Side-chain swaps in a minibinder for ribosomal protein bS6

The target is the bacterial small ribosomal subunit protein bS6.

Target sequence: MTKYELTLLLPEEAEVKNIKELITILKGKIEKEDTWGKRNLAYPIKKAASAFYFHWLIDIDHGNVNELKKKLNFNEKLIRYLLLKI

Starting binder: DEEIFEVIKERAREMAEIIKESGISDDLADAIEDAIEELEETGDIESFLEKLRDIVQALANAVETEEQKRAIKRIQQIYYMLMLEAKDFQ

This is the structural model for those sequences.
């Protein structure tokens, strides 16, 4: 289990549950959830002018990180994400 | 894109202002201003963001009060917002 910071930019808060389910399927764990609310973007990204920000501390096995990234990249609702190893 | 450079500088100055107002460290606030000058000279966004990350990490070691802890959270939020906005320009 390795710790990561995962920052998410989503068009709707409801979309976050699909990402939580993905982390569970990949046998990961969300240790801390921080919701930053809806914020204006400095410029449009994927035609969105504003989005919901989430900042999580997660544990996931290093061997599953690439699959997590693949699934996040295929999520058409996810505007952007950052995954940073701690 | 000149628009992204102005966004980067504006957010970084906001971080520096919070550091100054909270009394955490004038040296770390000056480090942000120095990094902005270097960004203006080089255009190297990736290097700039790495320096900001180092500064944000150093702030955790400087905190003494609950007010400073709240200021660090606001600074971190600004930093991560900037990272997301600048992702395609590195």
């Amino acid at each position: 289990m390795t710790k990561y910071e995962l920052t998410l930019l989503l068009p709707e808060e409801a979309e976050v549950k699909n990402i939580k389910e993905l982390i569970t399927i990949l046998k990961g764990k969300i240790e801390k959830e921080d919701t930053w609310g809806k914020r204006n973007l400095a410029y449009p990204i994927k035609k969105a002018a504003s989005a919901f920000y989430f900042h999580w501390l997660i544990d996931i096995d290093h061997g599953n990180v690439n699959e997590l990234k693949k699934k996040l990249n295929f999520n058409e609702k996810l505007i952007r994400y950052l995954l940073l190893k701690i | 894109d000149e628009e992204i450079f102005e966004v980067i500088k504006e957010r970084a100055r906001e971080m520096a202002e919070i550091i100054k107002e909270s009394g955490i460290s004038d040296d770390l606030a000056d480090a942000i201003e120095d990094a902005i000058e270097e960004l203006e000279e080089t255009g190297d966004i990736e290097s700039f963001l790495e320096k900001l990350r180092d500064i944000v990490q150093a702030l955790a070691n400087a905190v003494e009060t609950e007010e400073q802890k709240r200021a660090i959270k606001r600074i971190q939020q600004i930093y991560y917002m900037l990272m997301l906005e600048a992702k395609d320009f590195q």

All structures and outcomes here are computed predictions, not measurements.

Binder I4, in helix 1, only grazes target Y43. Is the I4V variant predicted to bind less well than the parent, meaning the best design so far?

Result: No, about as well. Valine rests against Y43, but the closer contact brings no clear gain. The starting design remains the parent.

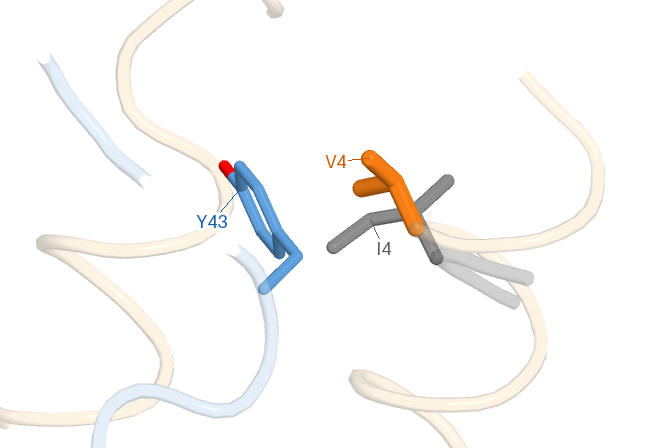
Binder swap I4V beside target Y43, with the old side chain gray, the new one orange and target residues blue. In every panel, a dashed line is a polar contact in that particular model; only those that persist from model to model count as bonds in the text.

Binder Y80, in helix 4, hydrogen-bonds to target E5 and lies against target W36 and H55. Is I4V/Y80I, which also repeats the helix 1 swap, predicted to bind more strongly?

Result: Yes, and it becomes the parent. Binder I80 meets target T7, W36 and L82, and binder K87 gains contact with target Y81. Binder K73 loses its salt bridge to target D34, and binder M81 loosens from target R39 and Y53. Since I4V alone changes little, Y80I probably supplies the gain, its branched hydrocarbon suiting this largely nonpolar strand surface.

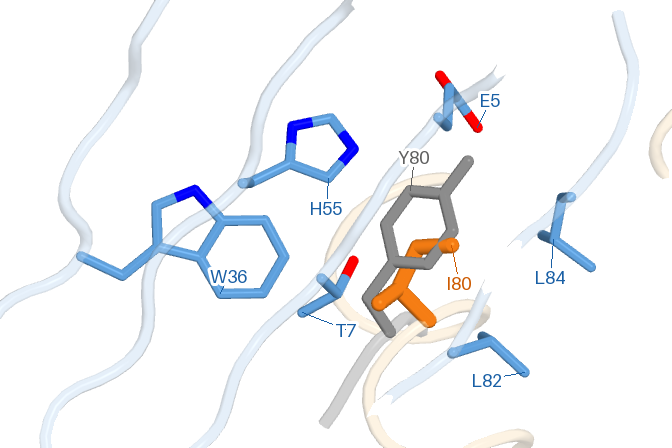
Y80I with target E5, T7, W36, H55, L82 and L84.

Binder V4 touches target Y43, and binder M83, in helix 4, touches target L82. Does V4I/M83Q enhance predicted binding?

Result: No, it reduces it sharply. Both contacts survive, but binder I80 trades target L82 for H55, and binder K87 loses contact with target Y81. The earlier tolerance at position 4 points toward M83Q, though these small rearrangements do not readily explain so large a drop.

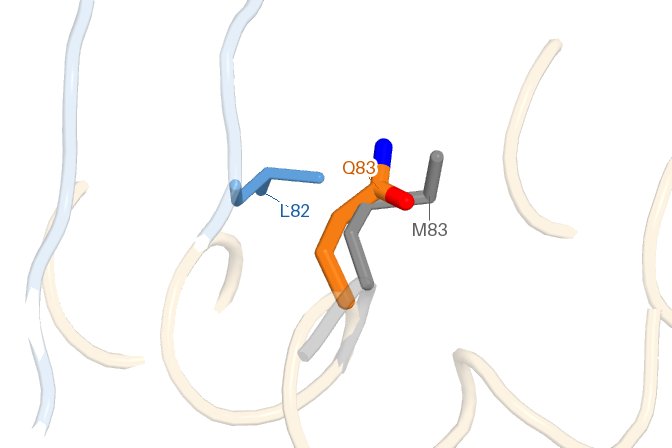
M83Q beside target L82.

Binder I80 sits against target T7, W36 and L82, while its neighbor M81 skims target W36 and Y53. Does I80M/M81Q improve predicted affinity?

Result: No, it drops steeply, and the binder has no reliable placement. Flexible methionine may fit less well than isoleucine, or glutamine may be too polar beside the aromatic rings. The two effects cannot be separated.

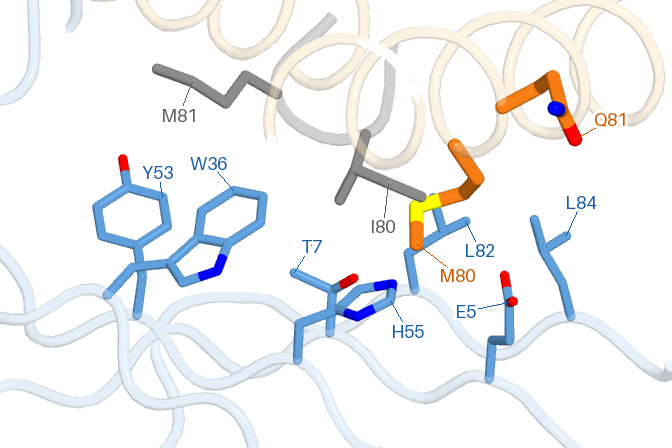
I80M/M81Q with target residues including T7, W36, Y53 and L82.

In helix 4, binder Q77 leans on target W36, and binder I78 has no lasting target contact. Does Q77R/I78T weaken the predicted hold?

Result: No, the hold becomes firmer, and both swaps enter the parent. Binder R77 still leans on W36, and T78 makes no stable contact. Arginine can pair well with an aromatic ring, but here it also approaches the like charge of target R39. The contacts leave the gain unexplained.

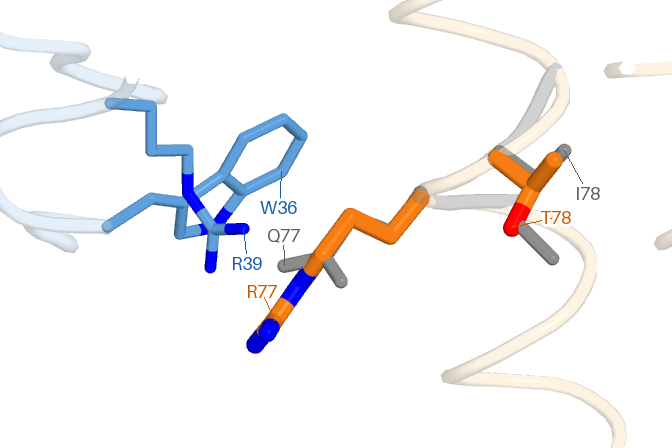
Q77R/I78T with target W36 and R39.

Near the end of helix 4, binder E85 contacts target Y43, including through a backbone hydrogen bond, and binder D88 forms a salt bridge with target R80. True or false: E85H/D88E boosts predicted affinity.

Result: False; it falls a long way as the binder shifts position. Binder H85 touches target A42 and Y43 without the hydrogen bond, and E88 only brushes target Y43 and R80. Binder K87 also slips off target Y81. Either swap could be disturbing the seating of the helix end.

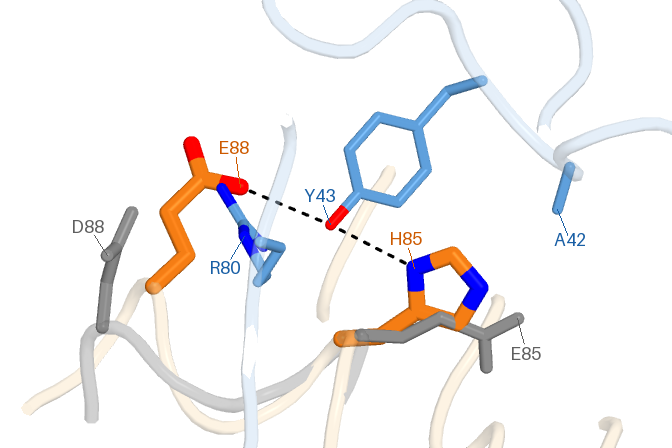
E85H/D88E with target A42, Y43 and R80.

Binder R11, in helix 1, has no regular target partner. Binder L84, in helix 4, nestles among target T7, L9, Y53, Y81 and L82, with a backbone hydrogen bond to target R80. Is R11V/L84Q predicted to bind less well than the parent?

Result: Yes, far less well, with no dependable bound arrangement. Burying a polar amide in leucine's largely hydrophobic site is a likely cost, although R11V may contribute.

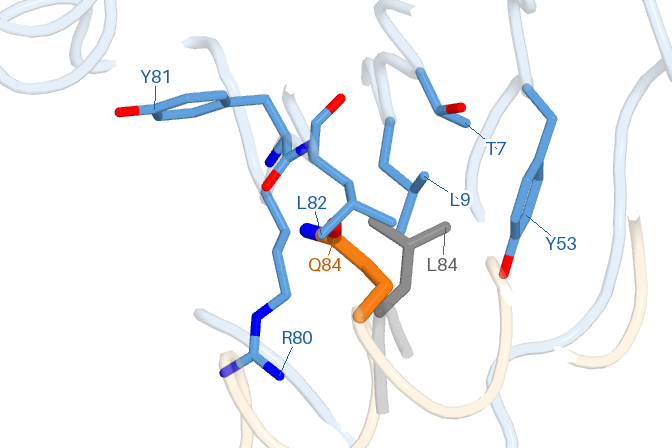
L84Q laid onto the parent's pose, with target T7, L9, Y53, R80, Y81 and L82.

Binder D88 pairs its negative charge with target R80. Is the D88P variant predicted to bind more strongly?

Result: Yes, and it becomes the parent. Proline rests against R80, so the salt bridge is dispensable. Its ring may suit the hydrocarbon stretch of arginine, and so near the chain's end it has little helix left to disrupt.

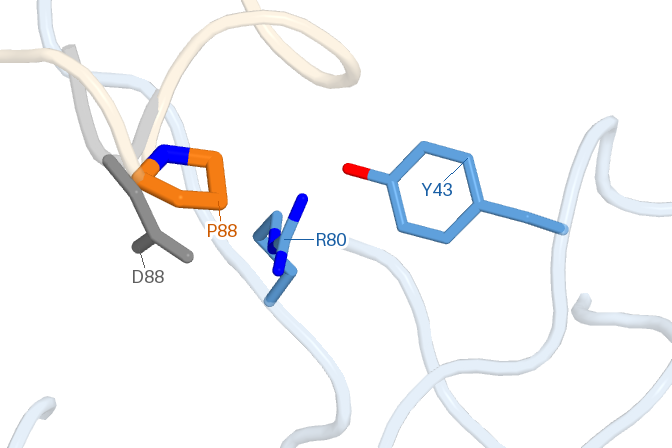
D88P with target Y43 and R80.

Binder I80 contacts target T7, W36 and L82, and binder M83 also meets that leucine. Does I80A/M83H enhance predicted binding?

Result: No, it greatly reduces it, and the complex cannot be modelled with confidence. Alanine probably leaves empty space where isoleucine sat, and histidine may fit poorly, but neither swap is tested alone.

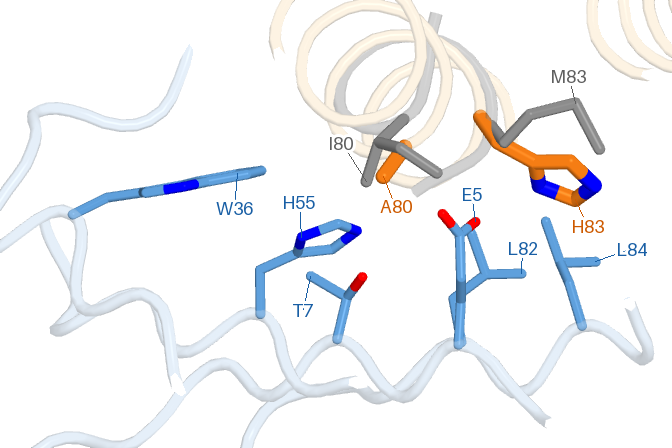
I80A/M83H with target residues including T7, W36 and L82.

Binder E3, early in helix 1, lightly touches target A42 and Y43. Does E3K improve predicted affinity?

Result: No, it stays about steady, and the parent is kept. Lysine makes the same faint contacts, suggesting that charge matters little at this edge.

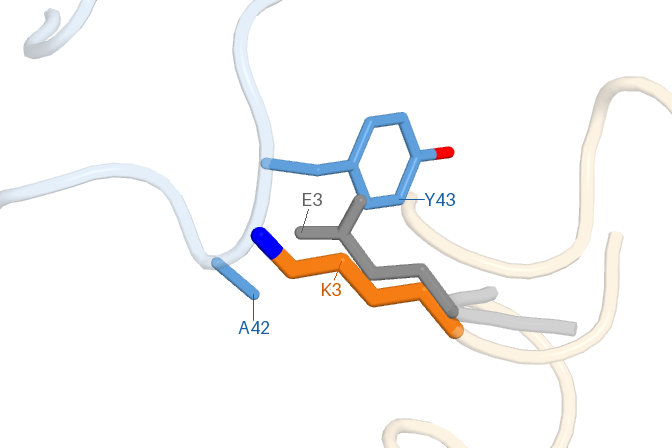
E3K with target A42 and Y43.

Binder R77 lies on target W36 near target R39, and binder L84 fills the site lined by target T7, L9, Y53, R80, Y81 and L82. Does R77F/L84E weaken the predicted hold?

Result: Yes, severely, leaving the binder's position uncertain. Phenylalanine removes a like-charge pairing, but glutamate would bring a charge into mostly nonpolar surroundings. Together with R11V/L84Q, this suggests that position 84 needs a hydrophobic side chain, though both variants carry a second swap.

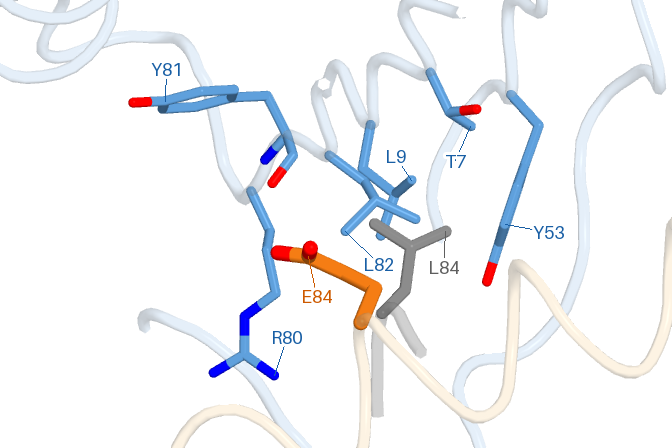
L84E laid onto the parent's pose, with target T7, L9, Y53, R80, Y81 and L82.

Binder E3 sits at the fringe of target A42 and Y43. True or false: E3D boosts predicted affinity.

Result: False; it stays roughly level, and the parent stands. The shorter aspartate loses even those light contacts, so they seem to contribute little.

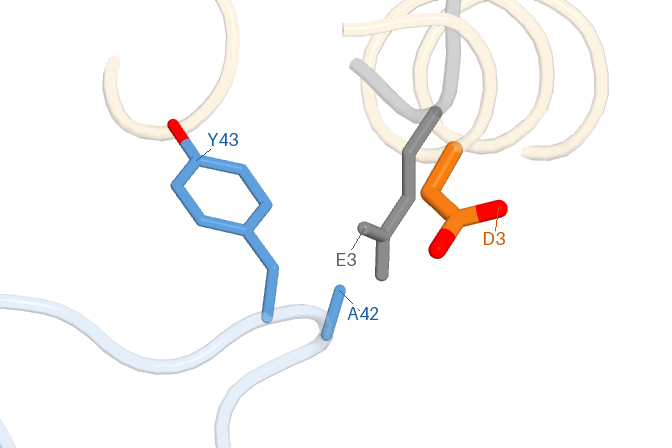
E3D with target A42 and Y43.

Binder V4 meets target Y43, and binder M83 meets target L82. Is V4H/M83R predicted to bind less well than the parent?

Result: No, about equally well, and neither swap is kept. Both contacts persist. Arginine's long hydrocarbon stem may stand in for methionine, so polarity alone is unlikely to explain the losses in the variants carrying M83Q or M83H.

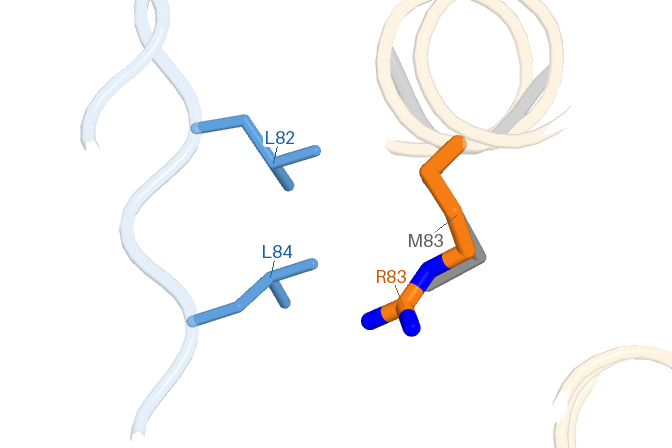
M83R with target L82 and L84.

Binder Q76 and F89, both in helix 4, lack consistent target contacts in the parent. Is Q76R/F89L predicted to bind more strongly?

Result: Yes, and it becomes the parent. Binder R76 forms a salt bridge with target E5, while L89 makes no lasting contact and binder L84 loses touch with target Y53. The new charge pair is the likeliest reason, though F89L may share the credit.

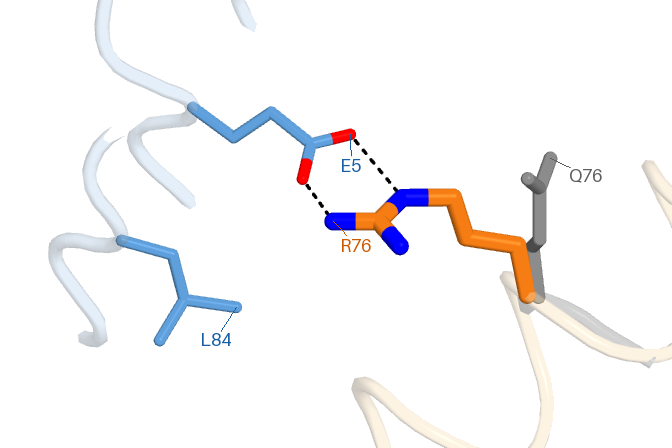
Q76R with target E5 and L84.

Binder V4 contacts target Y43, while binder E85 lies against target A42 and Y43, with a backbone hydrogen bond to the latter. Does V4M/E85R enhance predicted binding?

Result: No, it reduces it greatly, and the binder shifts. Binder M4 leaves Y43, and R85 only skirts target N40, L41 and A42. Binder V7 loses target A42, and binder L84 loses its hydrogen bond to target R80. Both variants replacing E85 displace the binder, suggesting that glutamate helps seat it against this loop, although neither isolates the swap.

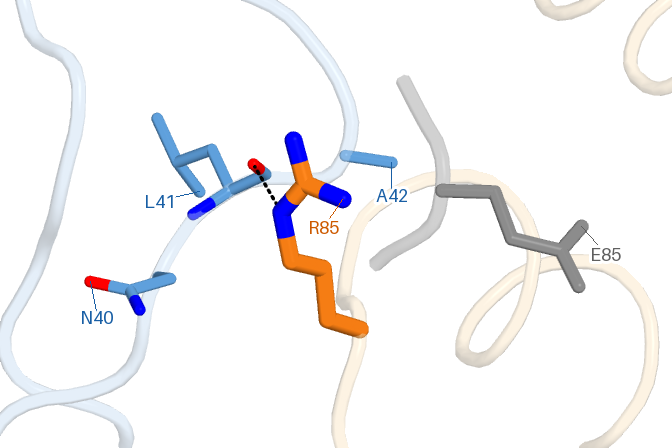
E85R with target N40, L41 and A42, the parent laid onto the variant's pose.

Binder E10, in helix 1, has no steady partner on the target. Does E10G improve predicted affinity?

Result: No, it is about the same, and the parent is kept. Glycine likewise makes no stable contact, as expected away from the interface.

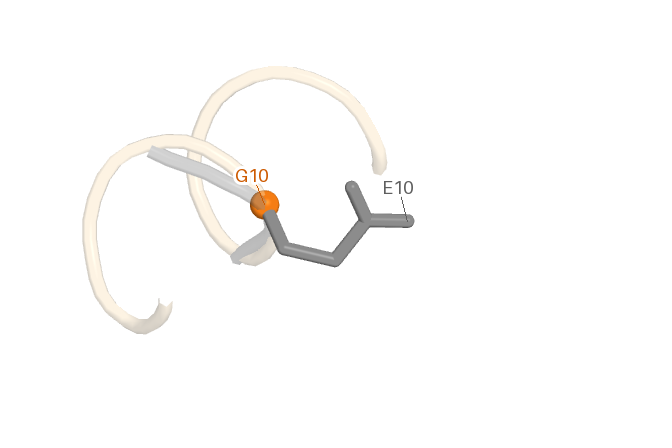
E10G, with no target residue close enough to be drawn.

The best design overall carries I4V/Q76R/Q77R/I78T/Y80I/D88P/F89L. It has a confidently modelled interface and is predicted to bind far better than the start.

Final binder: DEEVFEVIKERAREMAEIIKESGISDDLADAIEDAIEELEETGDIESFLEKLRDIVQALANAVETEEQKRAIKRIRRTYIMLMLEAKPLQ

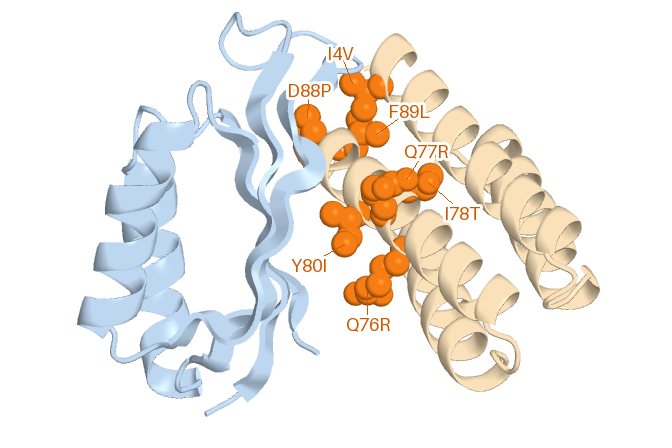
The final complex, with the target pale blue, the binder pale orange and side chains that differ from the start as orange spheres.

The predictions favor a binder whose helix 4 lays branched hydrophobic side chains on the target's strands: isoleucine at 80 against target T7, W36 and L82, and leucine at 84 against target T7, L9, R80, Y81 and L82. Beside these, they favor methionine at 81 against target Y53 and a long side chain at 83, methionine or possibly arginine, against target L82.

Around that center, the favored binder residues are R76 pairing with target E5, R77 on target W36, E85 at the target's A42 and Y43 loop, and K87 and P88 against target R80. Binder V4 and V7 touch the same loop from helix 1. Position 4 accepts several side chains, and the swaps tried at 3 and 10 matter little.

The predictions argue against a polar or charged residue at 84, alanine or methionine at 80, glutamine at 81, glutamine or histidine at 83, and histidine or arginine at 85. Each of these warnings comes from paired swaps, so the blame on any single residue remains an inference.